Variants of a nanobody designed against an MpsC domain-containing protein

The target was the Na+-translocating membrane potential-generating system MpsC domain-containing protein from Clostridiaceae.

Target sequence: MLSKERSKILKIVDEVYKYFIEHTHTCHITSTIDFNEAETNIKFKVRLKDKKEMQDVIEHLDKLFSVQRYREVEELYWNLTGDCYTSDETNLVGMMVDDFKIEAEDEVLRLYLVRRR

Starting nanobody (numbered sequentially): QVQLQESGGGLVQAGGSLRLSCTTSGFTKGLFILSWFRQAPGEEREFVGAIDWLDGTTDYADSVEGRFTISRDNAKNTFYLQMNSLKTEDTAVYYCARSRYYRPGYRSPEAYDVWGQGTQVTVSS

Structure prediction before any mutation:
């Protein structure tokens, strides 16, 4: 049985995978999840085809995650729908994380997400 | 928008210590690398040290290694530069800076998109 917290973490992971699958040409996505008492760290590694795609993805991820987390809105929305999305044009995954980091080196992009209790 | 404000500068005798603070305000999510730079009159900004905001890993310029320490206080959105065993060569305006993404060459000022106003440190003999 998944806790509500673990279910939200899986939804975050799902939405990020969907993003990479839908918006990049990548053939290789991996992730790790480190569950700790105070926070959960989620890491993604994605191979991108060229510098143009890399730059585009960096800009898109920055916009996606550069939004403030709103715990009250998150709880209300989750209780009503079990989801952080309202539609494809609205992506609320950034509102579920407390911090993020993007690293780009060669053809590899790494995205780090932090969610705190 | 994120804003950085330095404080703690001043006059100190050689061999002394000083602690600089950099307070972050505004939207602080995505503070990837925070760094200290310094600039003496007539010179370019010089890398002093950096901290990775997420994992706390630090890196220092050779000229300050072992004498300066960077730390952070997450609860106060502040990071610090503890300067020990100060030398007259450390006299400069000290700036804190933020990079939003990883970029090769984070020891270069060009990697940073937000800067503080600077605080003067003067080390007298």
């Amino acid at each position: 049985m998944l806790s509500k917290e673990r279910s939200k973490i899986l939804k975050i992971v799902d939405e990020v995978y969907k993003y990479f699958i839908e918006h990049t040409h990548t053939c290789h996505i991996t992730s790790t999840i480190d569950f700790n008492e105070a926070e959960t760290n989620i890491k993604f590694k994605v191979r991108l085809k060229d510098k143009k795609e890399m730059q585009d993805v960096i800009e898109h991820l920055d916009k996606l995650f550069s939004v403030q987390r709103y715990r009250e809105v998150e709880e209300l929305y989750w209780n009503l729908t079990g989801d952080c999305y309202t539609s494809d044009e609205t992506n609320l995954v950034g509102m579920m994380v407390d911090d993020f980091k993007i690293e780009a080196e060669d053809e590899v992009l790494r995205l780090y997400l932090v969610r705190r209790r | 928008q994120v804003q950085l404000q330095e404080s703690g500068g001043g006059l100190v005798q050689a061999g002394g210590s000083l602690r600089l603070s950099c307070t972050t305000s505004g939207f602080t999510k995505g503070l990837f690398i925070l760094s200290w730079f310094r600039q003496a009159p007539g010179e370019e900004r010089e890398f002093v040290g950096a901290i990775d905001w997420l994992d706390g890993t630090t890196d220092y310029a050779d000229s300050v290694e072992g004498r300066f320490t960077i730390s952070r206080d997450n609860a106060k959105n502040t990071f610090y530069l503890q300067m020990n065993s100060l030398k007259t060569e450390d006299t400069a305006v000290y700036y804190c800076a933020r990079s939003r993404y990883y970029r090769p060459g984070y020891r270069s000022p060009e990697a940073y998109d937000v800067w503080g106003q600077g605080t003067q440190v003067t080390v007298s003999s």

All structures and binding outcomes were predictions, untested by experiment.

Trial 1. K29T shortened an amine-bearing CDR1 side chain of the starting nanobody, the first template, whose placement on the target was too uncertain to assign contacts. The modelled interaction got weaker, and the placement remained uncertain.

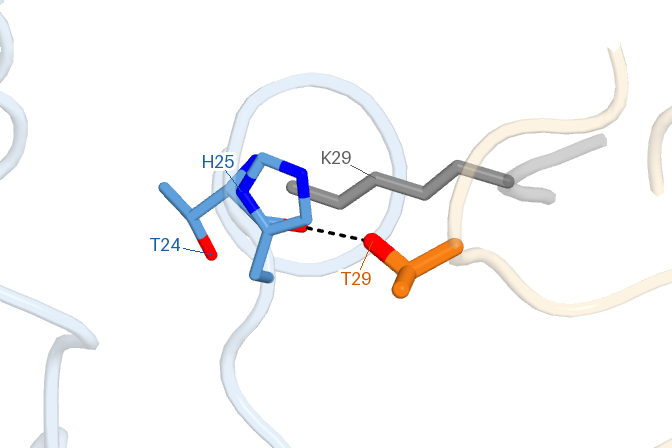
K29T near target Thr24 and His25, with the old binder laid onto the new pose (old side chain gray, new orange, target blue). These views use one predicted model apiece and draw its polar contacts as dashes; some don't hold up in repeat predictions, and the text doesn't count them.

Trial 2. K29Y exchanged the same lysine for an aromatic residue. This weakened the modelled interaction, with no reliable contacts to explain why.

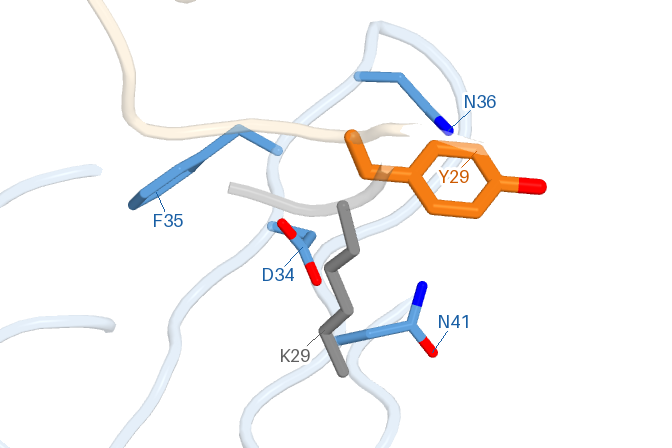
K29Y near target Asp34, Phe35, Asn36 and Asn41, with the old binder superposed.

Trial 3. K29M kept a long, flexible side chain but removed its charge. The predicted interaction was weaker and the pose unresolved. All three replacements lacked lysine's amine, suggesting that it mattered.

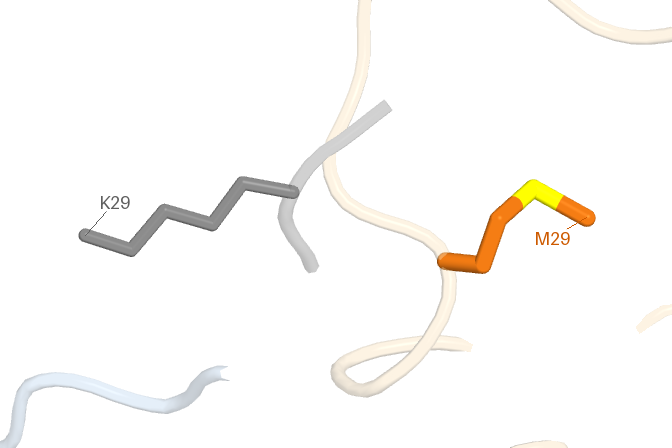
K29M with the old binder superposed and no target residue close enough to draw.

Trial 4. G30Y added a phenolic side chain at CDR1 Gly30, whose partners were unknown. A weaker modelled interaction resulted, again without a dependable pose.

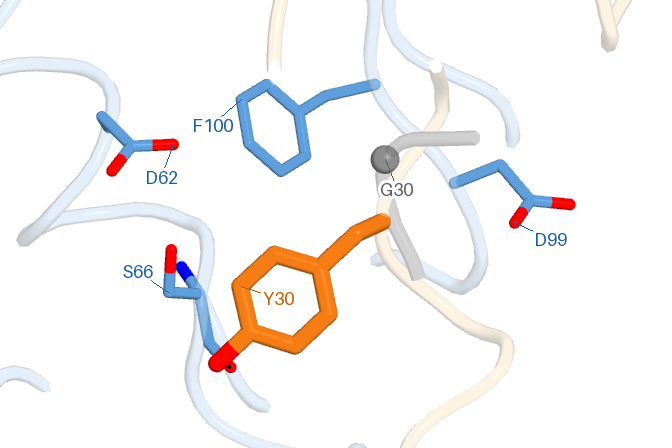
G30Y with target Asp62, Ser66, Asp99 and Phe100.

Trial 5. G30Y/L54K/R100I combined that tyrosine with a positive charge added to CDR2 and another removed from CDR3. The modelled interaction weakened. No contacts could be assigned, and the mutations' effects could not be separated.

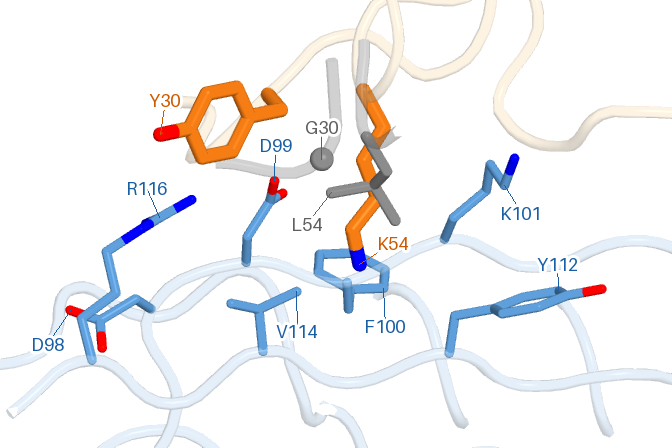
L54K and G30Y with target residues including Asp99, Phe100, Lys101 and Tyr112.

Trial 6. K29F replaced binder Lys29 with a nonpolar ring. Predicted binding was weaker than the template's. The pose stayed uncertain, but the result again fitted a role for the amine.

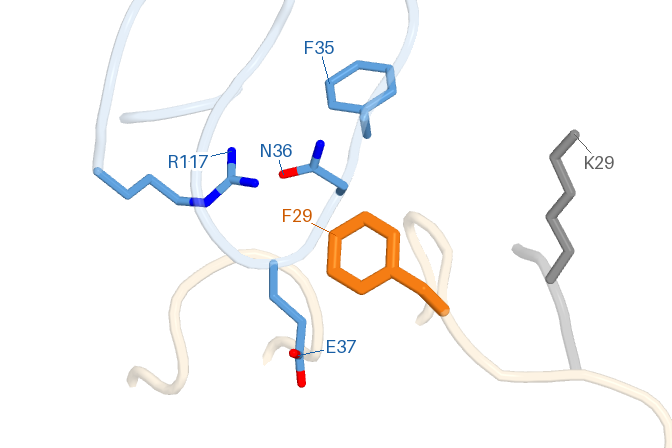
K29F near target Phe35, Asn36, Glu37 and Arg117, with the old binder superposed.

Trial 7. G30F put phenylalanine at binder Gly30. The modelled interaction became weaker, without a settled pose. Both rings tried here may have crowded the loop or restricted its backbone.

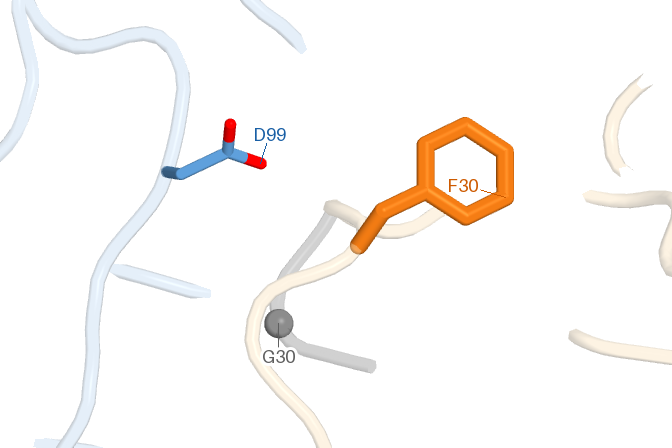
G30F near target Asp99, with the old binder superposed.

Trial 8. K29W/D55Q/R100Y removed a charged residue from each CDR, none with known partners. Together they gave a weaker computed interaction and no interpretable contacts, leaving the starting nanobody as the template.

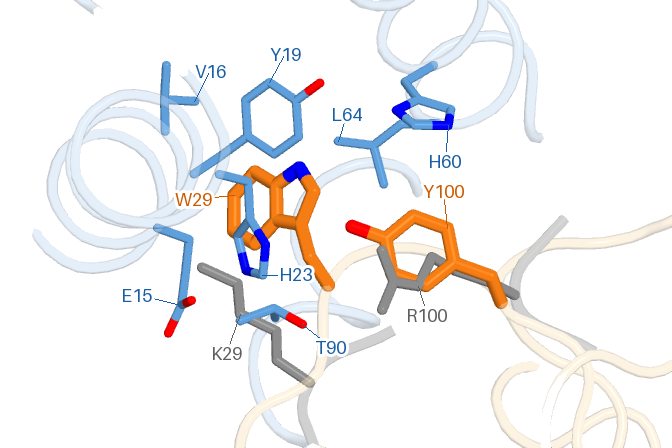
K29W and R100Y near target residues including Tyr19, His23 and Leu64, with the old binder superposed.

Trial 9. W53H replaced CDR2 Trp53, whose contacts were undefined, with a smaller, more polar ring. The modelled interaction got stronger, and this variant became the template. The nanobody now had a well-defined pose, with His53 hydrogen-bonded to target Asp99. Imidazole probably suited this acidic spot better than the bulky indole did.

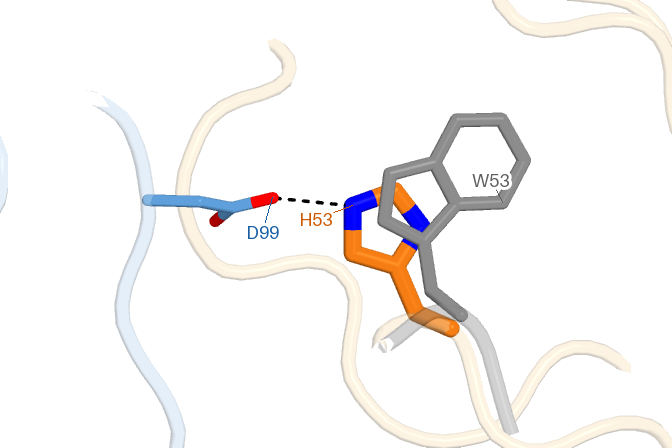
W53H with target Asp99.

Trial 10. R100L altered CDR3 Arg100, which formed a salt bridge with target Asp62 and a hydrogen bond to target Ser66. The mutation weakened the modelled interaction. Leu100 merely rested against Asp62, so the missing charge pair was the likely cause. Elsewhere, binder Phe27 lost target Val67 and Gln68, binder Lys29 shifted its packing from target Val97 to Ser66 and Val67, and binder Tyr101 reached target Ala104.

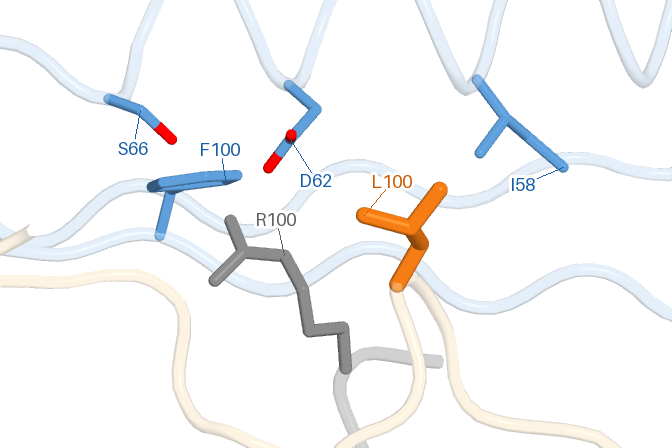
R100L with target Ile58, Asp62, Ser66 and Phe100.

Trial 11. L54F/Y102W/R103S changed CDR2 and CDR3. In the template, Leu54 lay against target Asp99 and Lys101, Tyr102 against target Glu103, and Arg103 only grazed target Ala104. The modelled interaction strengthened, and all three mutations were carried forward. Phe54 contacted target Phe100, Lys101, Tyr112 and Val114, a largely hydrophobic strand surface plausibly better covered by a broad ring. Trp102 kept the Glu103 contact and formed main-chain hydrogen bonds with target Ile102 and Ala104, suggesting strand-like pairing. Binder Arg100 and Tyr101 gained packing against target Ile58 and Ala104, respectively. Binder Asp52 no longer sat near the like-charged target Glu103, while binder Lys29 lost packing against target Val97 and Asp98. This trial alone could not apportion the gain.

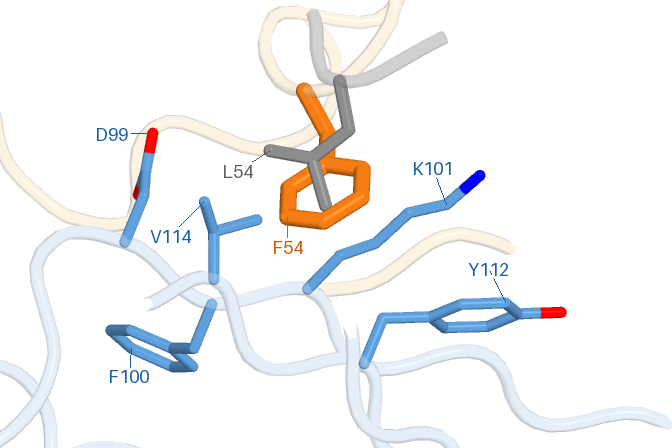
L54F with target Asp99, Phe100, Lys101, Tyr112 and Val114.

Trial 12. K29H replaced binder Lys29, which hydrogen-bonded to the backbone of target Phe65, Val67, Gly94 and Val97 and lay against Phe65, Val67, Asp99 and Phe100. The modelled interaction became far weaker, and the nanobody could no longer be placed reliably. Histidine, shorter and mostly neutral, probably could not substitute for a charged amine reaching among backbone carbonyls, a limitation shared by every earlier replacement here.

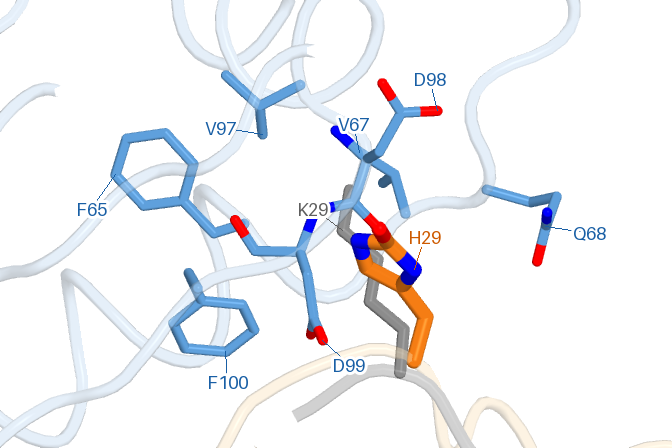
K29H with target residues including Phe65, Val67, Val97 and Asp99.

Trial 13. S103R restored arginine at CDR3 Ser103, which made only marginal contact with target Ala104. A weaker modelled interaction followed, so serine was retained. Arginine's contact was equally marginal. This reversion indicated that serine contributed to the gain in trial 11, although the contacts did not explain how.

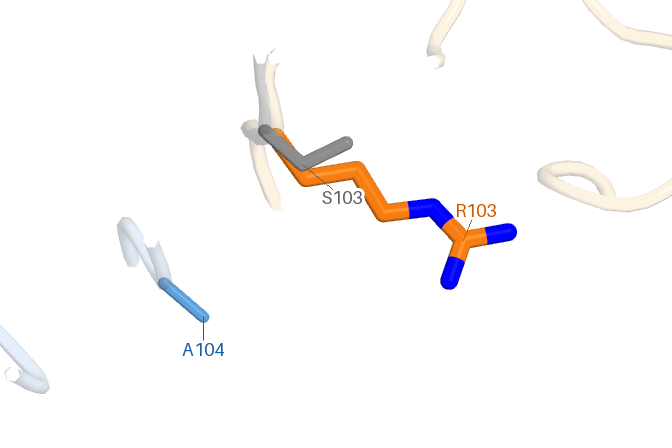
S103R with target Ala104.

Trial 14. F32G removed the CDR1 ring that sat against target Phe100, Lys101 and Ile102. The modelled interaction grew much stronger, making this variant the template. Gly32 had no persistent target contact, and binder Lys29 lost its hydrogen bond to the target Phe65 backbone. These losses did not account for the improvement. The ring may have crowded the target strand, or glycine may have let the loop settle more favorably.

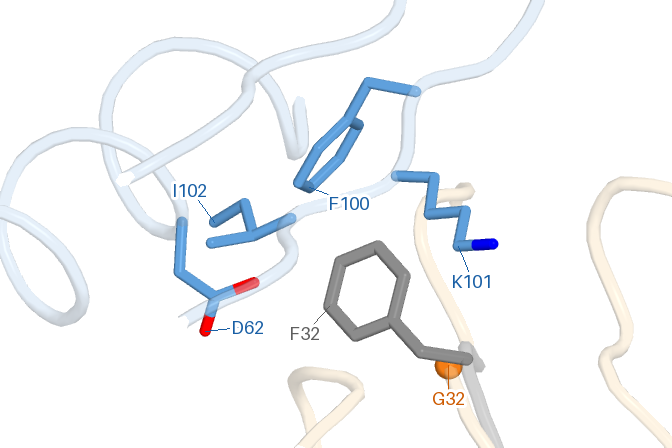
F32G with target Asp62, Phe100, Lys101 and Ile102.

Trial 15. G30Y/R100K/P104F changed CDR1 and CDR3. The backbone of Gly30 hydrogen-bonded to target Asp99, Arg100 touched target Ile58 and formed a salt bridge with Asp62, and Pro104 rested on target Glu105. Predicted binding weakened sharply, and no trustworthy pose remained. Added bulk or the loss of arginine's guanidinium may have been responsible. No mutation was isolated, although G30Y alone had also been unfavorable in trial 4.

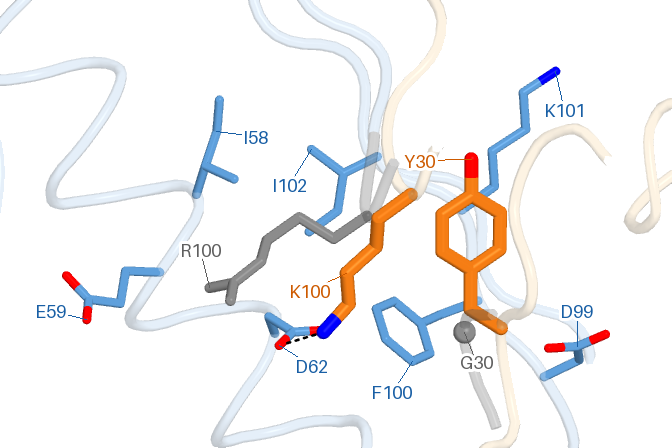
G30Y and R100K with target residues including Ile58, Asp62, Asp99 and Phe100.

The best design was the trial 14 variant, F32G/W53H/L54F/Y102W/R103S, which had a confidently predicted interface and a far stronger modelled interaction than the starting nanobody.

Final sequence: QVQLQESGGGLVQAGGSLRLSCTTSGFTKGLGILSWFRQAPGEEREFVGAIDHFDGTTDYADSVEGRFTISRDNAKNTFYLQMNSLKTEDTAVYYCARSRYWSPGYRSPEAYDVWGQGTQVTVSS

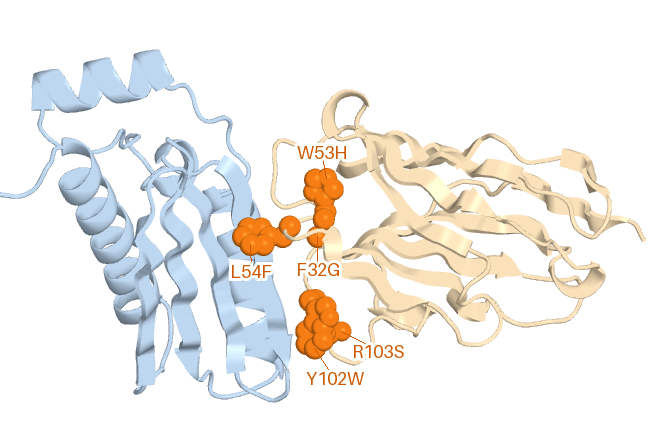
The final complex, with the target pale blue, the binder pale orange and side chains differing from the start as orange spheres.

Overall, the predictions favored a binder engaging the target strand from Asp99 to Glu105 and the neighboring helix and loops. In CDR1, they favored a long, amine-tipped Lys29 reaching the target backbone, flanked by Thr28, hydrogen-bonded to the backbone of target Ser66 and Val67, and by a small Gly30. Glycine was preferred to phenylalanine at binder position 32. In CDR2, acidic Asp52 paired with target Lys101, aromatic Phe54 covered the patch around target Tyr112 and Val114, and histidine was preferred to tryptophan at position 53, although its hydrogen bond was not among the final contacts.

In CDR3, the favored arrangement had Arg100 paired with target Asp62, Tyr101 hydrogen-bonded to target Gln55, the Trp102 backbone bonded to the target strand, serine rather than arginine at position 103, and Pro104 against target Glu105. The predictions argued against replacing binder Lys29 or Arg100 and against aromatic bulk at binder positions 30 and 32.